Nanobody mutations against a bacterial lysine--tRNA ligase

A lone cysteine, set in a loop between an aspartate and a tyrosine, marked the site where a nanobody (VHH) was modelled on bacterial lysine--tRNA ligase. The target sequence may represent just one domain of the enzyme.

Target: MELQFVESSMIQAFGYDEKTETLLVIFNSGKTYQYSEVPKETYEGLLASDSKGSYMRNFVIDCYPYVLMKKR

Starting nanobody: EVQLVESGGGVVQPGGSLRLSCAASGFTFGLKGMYWYRQAAGIERELIASIYAGNRTYYADSVKGRFTISRDNSENTMYLQMNSLRAEDTGLYYCVKKTSTIDDGGDIVPEEHWGQGTLVTVSS

A model of the two together, with the target as the first chain:
Amino acid sequence: MELQFVESSMIQAFGYDEKTETLLVIFNSGKTYQYSEVPKETYEGLLASDSKGSYMRNFVIDCYPYVLMKKR
Amino acid sequence: EVQLVESGGGVVQPGGSLRLSCAASGFTFGLKGMYWYRQAAGIERELIASIYAGNRTYYADSVKGRFTISRDNSENTMYLQMNSLRAEDTGLYYCVKKTSTIDDGGDIVPEEHWGQGTLVTVSS
């Protein structure tokens, strides 16, 4: 999974694994959330979006099952 | 403000069918996850079905193969089709929406919005 590092008010990085349909998102807090069953189109939209925070709120948060990954 | 109103409950014989509806206002479904819970007397609330973006669905083992969750985004309504009903399916059925915020520690904190419930009674 290749991480994309970004400047955003909400997140610092995200990555996607097409084979597992898994989106990994590292929030600015340092916490990492793993979203399951995320279509490639959603990842591509996040990658192309002008506002990562707005895209996350509208199309990722509350849209897919997730788990909080390891603690810091 | 988010409001959820369930309907379609009633009395049905074992083996019968019911279709529950959940009408939503104050938000648009879109891609957001929606949930059905039920509560029988003296038992904690049980998550029985959920639907996520792309119409990905999950079911509790107790209802799998008998219940079907669906939604119509143009009508802002979620449904639960219940077939082959059994006495143990008797209870209050709630639709639920979770709305997440980011707390001071950067955690996603779900806030739950519950309807008032619709009663399903499976009795001969």

Structures and outcomes alike came from computation, and no assay decided any result. Numbering runs sequentially along each chain, with no antibody scheme applied.

At the start, CDR1 lay against target residues between R57 and C63, CDR2 met C63 to P65 and the acidic E21 and E37, and CDR3 reached D62, F27, K31 and Y33. Each round mutated the baseline, meaning the best design so far.

Round 1 made D107R in CDR3, and predicted affinity went up. The aspartate had formed a salt bridge with target K31. Arginine stayed against that lysine without the bridge, while binder I108 gained contact with target Y66. Trading an opposite charge for a like one would normally be costly, so the contacts did not readily explain the gain. D107R was kept.

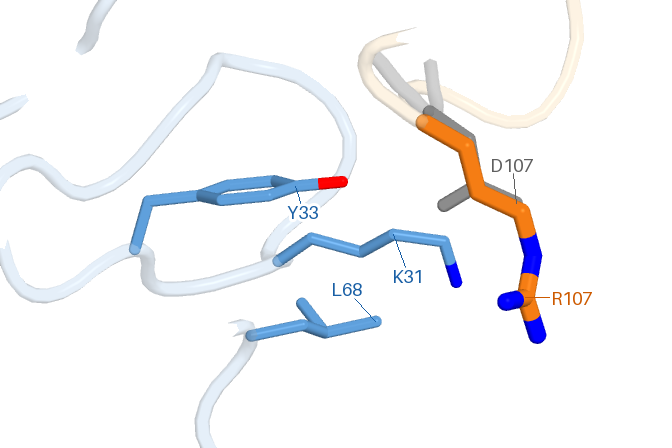
D107R, with the old side chain in gray, the new one in orange, and target K31, Y33 and L68 in blue. Dashes in these pictures mark polar contacts in a single prediction; the description keeps to bonds found in a majority of the models.

In round 2, modelled affinity after K32H in CDR1 stood far below that of the baseline. The lysine had hydrogen-bonded to the backbone of target R57 and I61 while lying along D62 and C63. The variant could not be placed reliably on the target. Histidine, shorter and mostly neutral, probably could not serve those backbone groups, and lysine stayed.

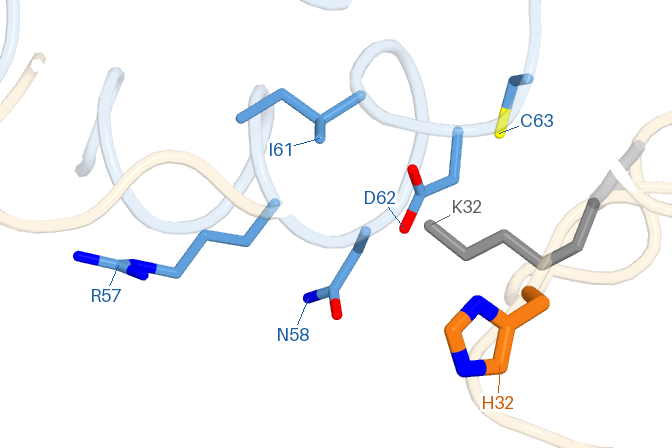
K32H beside target R57, N58, I61, D62 and C63.

Round 3 set Y58R in CDR2 against the baseline, and the variant was predicted to bind far tighter. The tyrosine's hydrogen bond to target E37 became a salt bridge, and contact with P65 survived. Binder R56 gave up its own bridge to E37, while binder Y52 gained target C63. Arginine seemed to suit this spot by pairing with the acid while still covering the proline. It was carried forward.

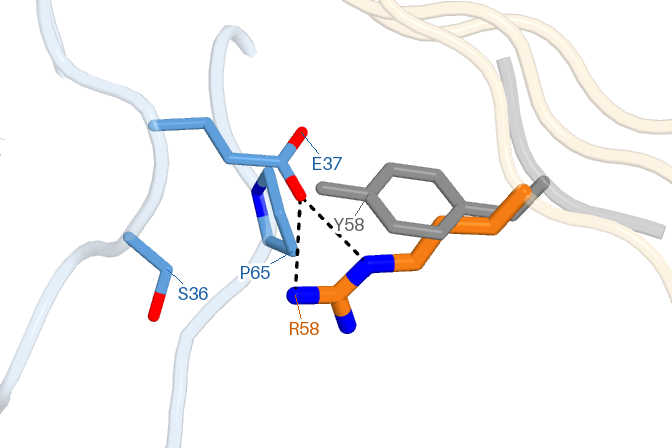
Y58R with target S36, E37 and P65.

Round 4 examined S100T in CDR3, which diminished predicted binding. Threonine preserved the serine's hydrogen bonds to target D62, and both it and binder I102 picked up target I61. Farther along the loop, however, binder R107 left target K31, and binder I108 lost target Y66 and its backbone bond to Y33. The extra methyl may have shifted this version of CDR3 unfavorably. Serine remained.

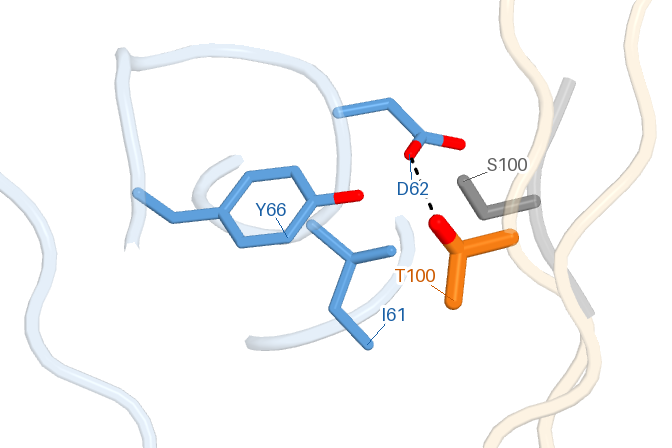
S100T near target I61, D62 and Y66.

Predicted affinity for the G33A/I108V variant of round 5 rose. In CDR1, alanine kept the glycine's main-chain hydrogen bond with target D62. In CDR3, the smaller valine held on to target Y33, backbone bond included, and touched F27 instead of Y66. A stiffer CDR1 or a better fit among the aromatic rings could have helped, but neither mutation was tested alone. Both joined the baseline.

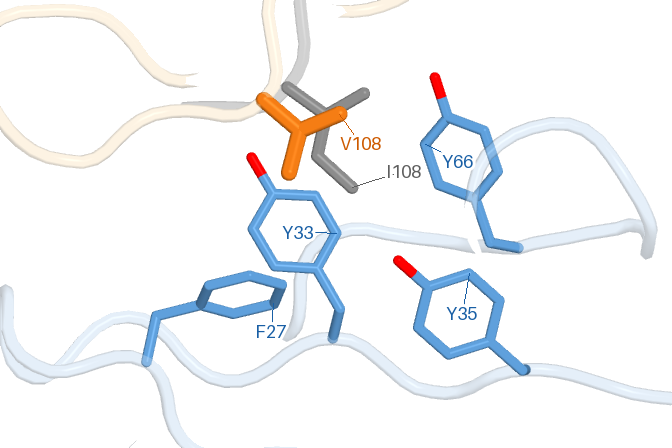
I108V among target F27, Y33, Y35 and Y66.

After K32R/S100T/I102V/P110E in round 6, computed affinity stood above the baseline's. Binder R32 added target N58 to the backbone groups that lysine had bonded, and T100 added contact with target I61. Where isoleucine had met only target F27, V102 nestled against M10, F27 and I61 and made a backbone hydrogen bond to R57. Proline had only grazed target Y66, whereas E110 lay against Y33 and hydrogen-bonded to it.

Elsewhere, binder K97 gained a salt bridge to target D62, and binder D104 a backbone bond to target S9. Binder R107 moved away from the like charge of target K31, and binder V108 lost its backbone bond to target Y33. CDR3 appeared to have resettled, though this round could not assign credit to any one mutation. All four were kept, including the threonine that had been unfavorable alone.

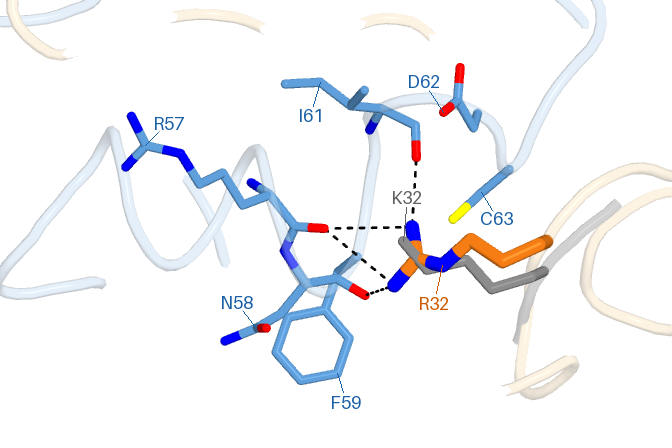
K32R with target R57, N58, F59 and I61 to C63.

Round 7 compared V108W with the baseline, and the variant was expected to bind more weakly. Valine had sat among target F27, K31 and Y33, and tryptophan exchanged K31 for Y66. Binder E110 switched its hydrogen bond from target Y33 to Y66, binder G105 gained a backbone bond with target S29, and binder D104 lost target S9 and R57. The large ring probably displaced the loop, and it was dropped.

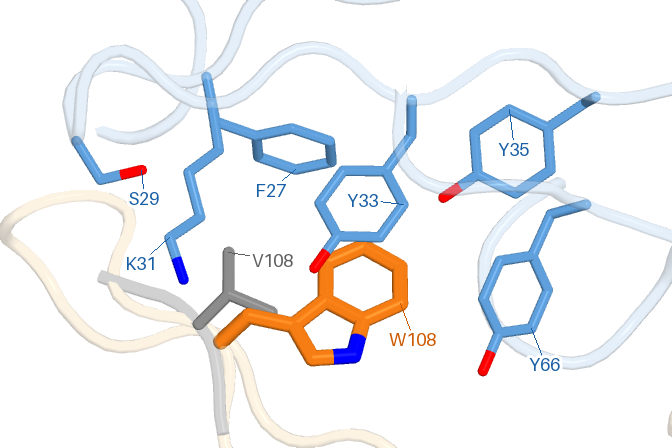
V108W amid target F27, S29, K31, Y33 and Y66.

Round 8 tested R32F/Y52V/K98R/D104N, which greatly diminished predicted binding. No trustworthy arrangement of the complex emerged, leaving only the old contacts to reason from. Phenylalanine could not donate the arginine's hydrogen bonds to the target backbone, valine lacked the ring that had covered target C63 to P65, and asparagine had no charge for target R57. Binder K98 had been peripheral. The blame could not be divided, and the set was discarded.

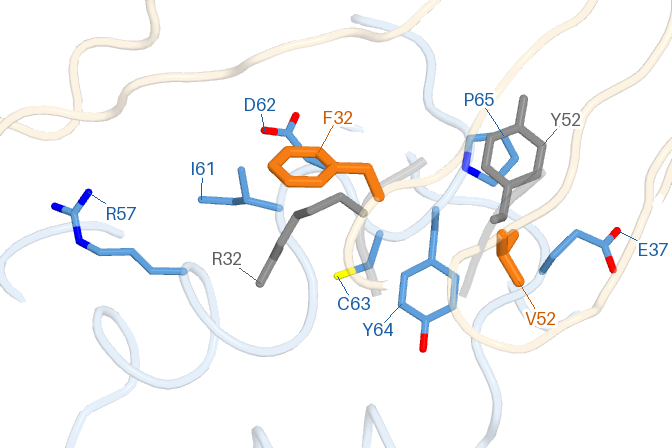
R32F and Y52V with target E37, R57 and I61 to P65.

With Y52R in round 9, predicted affinity fell steeply. This CDR2 tyrosine had rested across target C63, Y64 and P65. Arginine retained only P65 of these and formed a salt bridge with E37. Binder R58 also lost target P65, and CDR3 contacts with target I61 and S9 loosened. Another charge pair apparently could not make up for the ring's broad contact, so tyrosine stayed.

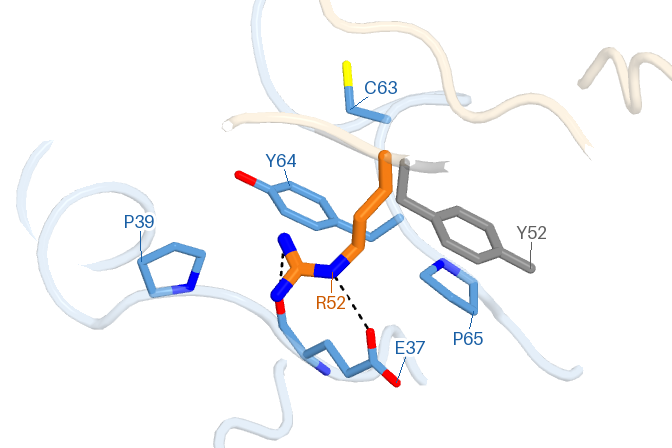
Y52R beside target E37, C63, Y64 and P65.

In round 10, modelled affinity after R58T/K98F stood below the baseline's. Threonine made no lasting contact where arginine had engaged target E37 and P65, and binder Y52 slipped off target C63. Phenylalanine in CDR3 only brushed target D62, as the lysine had. The missing arginine was the likelier cause, although it was not isolated. Neither mutation was kept.

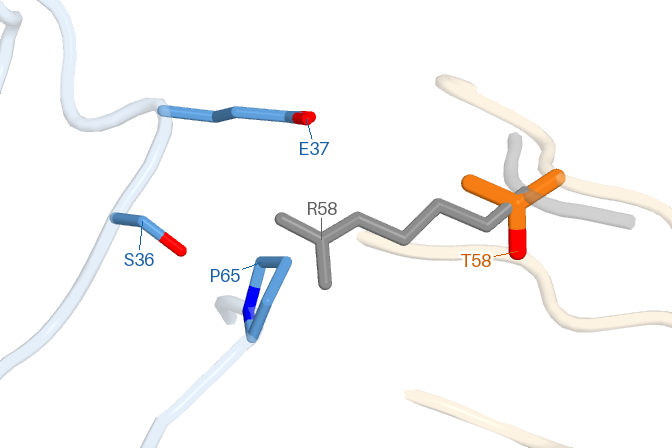
R58T near target S36, E37 and P65.

Round 11 put R56K/R58H/D104A/G106F against the baseline, and the variant was predicted to be the weaker binder. In CDR2, lysine reproduced the old contacts with target E21 and E37, but histidine reduced the E37 salt bridge to a hydrogen bond. In CDR3, alanine lost the aspartate's links to target S9 and R57, and phenylalanine leaned on S9 and N28 in place of the glycine's backbone bond to S29. The lost charge pairs may have outweighed the new packing. The baseline was unchanged.

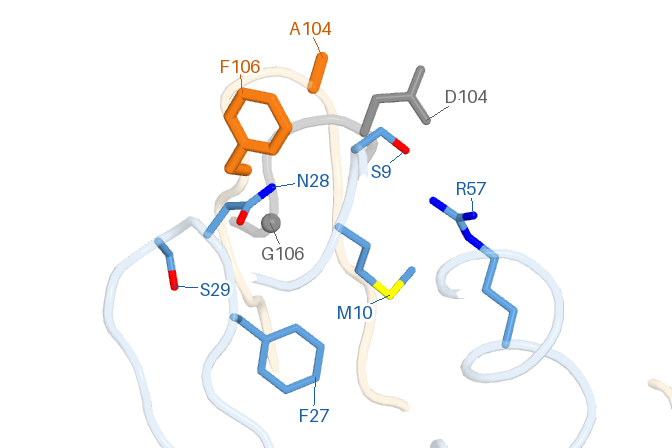
G106F and D104A with target S9, N28, S29 and R57.

Round 12 examined the reversion R32K, which left predicted binding about the same. Lysine bonded to the backbone of target R57 and I61 and lay along D62 and C63. The bond to target N58 disappeared, as did contact between binder L31 and target C63, so both appeared dispensable here. Either long, positive side chain served, and the baseline retained arginine.

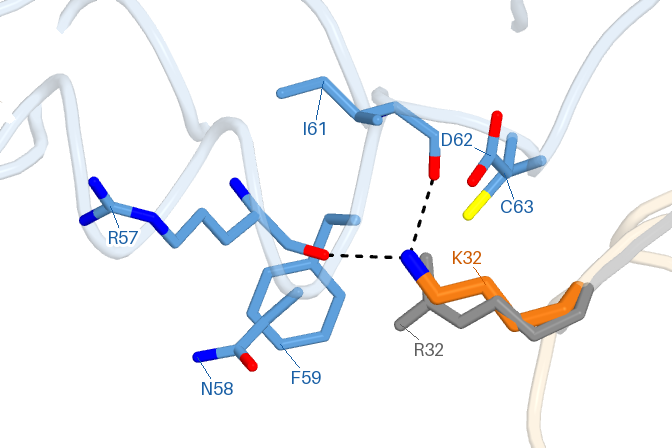
R32K beside target R57, N58, F59 and I61 to C63.

Predicted affinity for R32K/K98R/G105M/G106R, in round 13, went down. Binder K32 behaved as in the previous round, and R98 stayed at the fringe of the interface. Methionine found no stable partner, R106 lost the glycine's backbone bond to target S29, and binder V102 and D104 let go of target I61 and S9 respectively. The glycines may have allowed a turn that larger residues disfavored, though they were not tested separately. Nothing was carried forward.

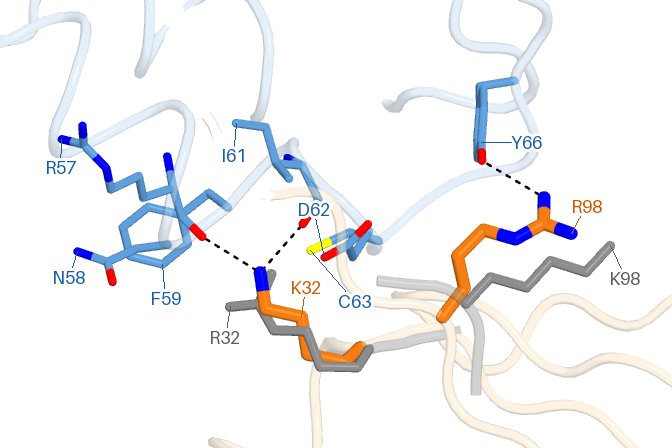
R32K and K98R with target R57, I61, D62, C63 and Y66.

After Y52A/V102T in round 14, computed affinity stood far below the baseline's. Alanine reached only target Y64 of the stretch that tyrosine had covered. Threonine, though shaped like valine, merely skimmed target M10, F27, I61 and R57, plausibly because its hydroxyl suited the nonpolar patch poorly. Either loss could have dominated, and both mutations were dropped.

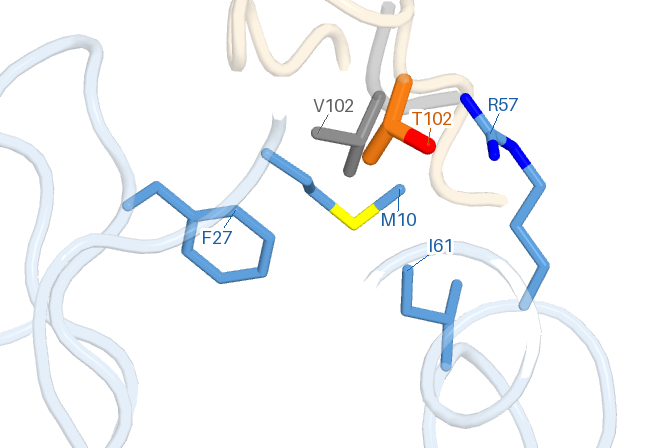
V102T among target M10, F27, R57 and I61.

Round 15 weighed A33W/G106L against the baseline, and the variant was expected to bind far more weakly. Tryptophan kept the main-chain bond with target D62 and spread over Y64, P65 and Y66, while binder Y52 left target C63 and engaged E37. Leucine touched target N28 but lost the glycine's bond to S29. The indole may have crowded the binder's tyrosine, or leucine may have distorted CDR3. The pair was set aside.

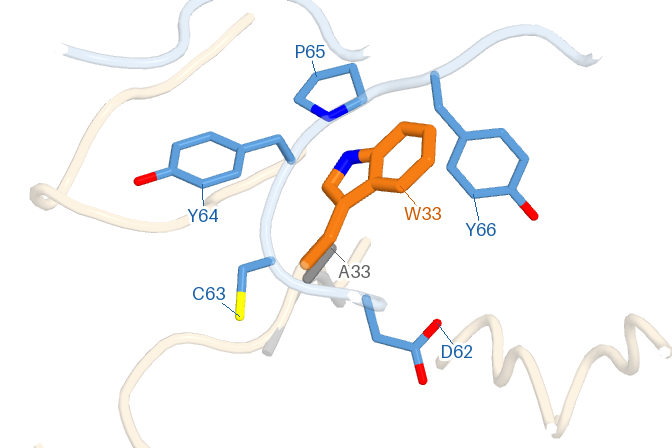
A33W alongside target D62 to Y66.

Round 16 tested the reversion V102I, and modelled binding was diminished. Isoleucine made the same contacts as valine with target M10, F27, I61 and R57. The losses lay elsewhere, as binder D104 released target S9 and R57 and binder V108 left target K31. One extra carbon seemed enough to shift the rest of CDR3, which supported a role for valine in the round 6 gain. Valine stayed.

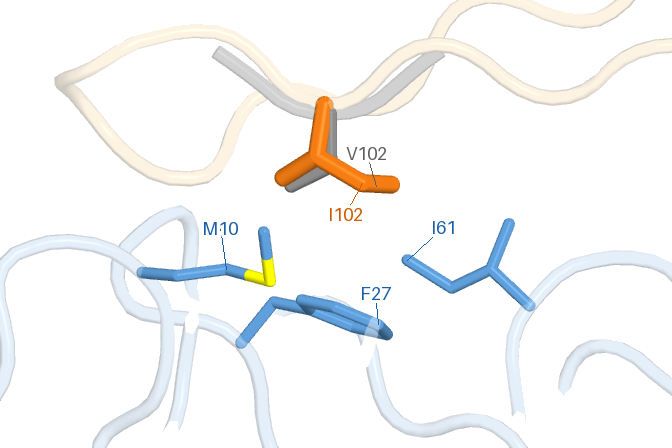
V102I with target M10, F27 and I61.

With A53Y in round 17, predicted affinity dropped. Like alanine at this CDR2 position, tyrosine made a main-chain hydrogen bond with target C63 and touched C63 and Y64. The ring found no new partner. Binder L31 lost target C63, but that had happened without penalty in round 12, so the contacts left the decline unexplained. Alanine was retained.

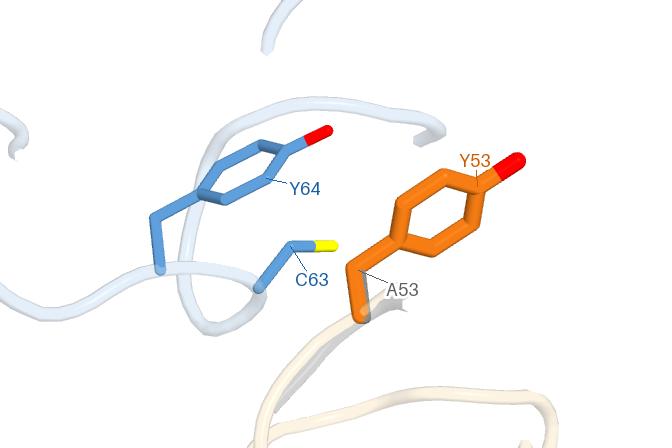
A53Y next to target C63 and Y64.

In round 18, modelled affinity after R56S/V102G stood far below that of the baseline. Serine hydrogen-bonded to target E37 but gave up the arginine's salt bridge with E21. Glycine left target M10, F27 and I61 without the valine's cover and lost the backbone bond to R57. Binder K97 also parted from target D62. Both the charged and the nonpolar losses probably mattered, and neither mutation was kept.

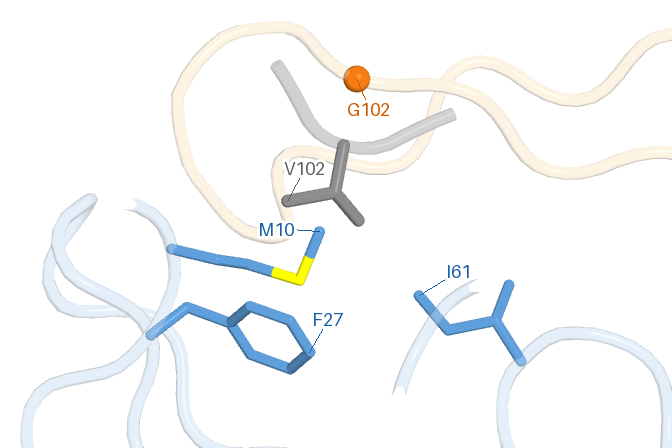
V102G near target M10, F27 and I61.

The best design overall came from round 6. It carried K32R/G33A/Y58R/S100T/I102V/D107R/I108V/P110E and was predicted to bind far more tightly than the starting nanobody, with a confidently modelled interface.

Final nanobody: EVQLVESGGGVVQPGGSLRLSCAASGFTFGLRAMYWYRQAAGIERELIASIYAGNRTRYADSVKGRFTISRDNSENTMYLQMNSLRAEDTGLYYCVKKTTTVDDGGRVVEEEHWGQGTLVTVSS

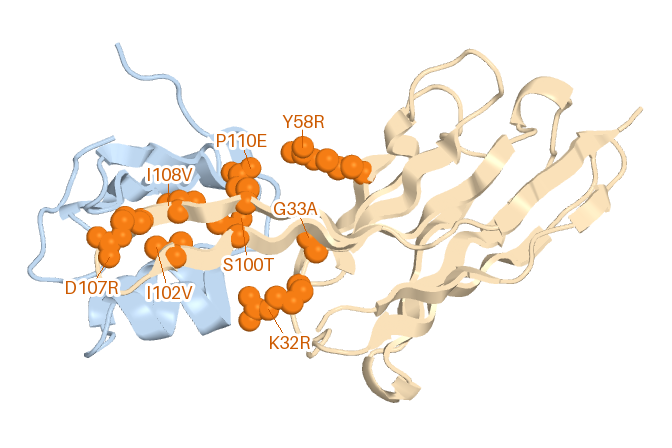
The whole final complex, with the target in pale blue, the binder in pale orange, and side chains that differ from the start as orange spheres.

The predictions favored a binder that held the target's I61 to P65 loop through backbone hydrogen bonds and close packing. On the binder, that meant lysine or arginine at 32, small alanines at 33 and 53, and tyrosine at 52. Complementary charges surrounded this core, with binder R56, R58 and K97 facing target E21, E37 and D62, and binder D104 facing target R57. Of these, arginine at 58 had the most direct support.

In CDR3, the predictions favored compact nonpolar side chains, with valine at 102 for target M10, F27 and I61 and valine at 108 for target F27 and Y33. Binder T100 and E110 bonded to target D62 and Y33 but were favored only as part of a combination. The changes to avoid in the binder were rings at 32, loss of the ring at 52, extra bulk at 53, 102 or 108 and, on the weaker evidence of combined mutations, bulk at 33, a polar or absent side chain at 102, and large residues in place of the glycines at 105 and 106.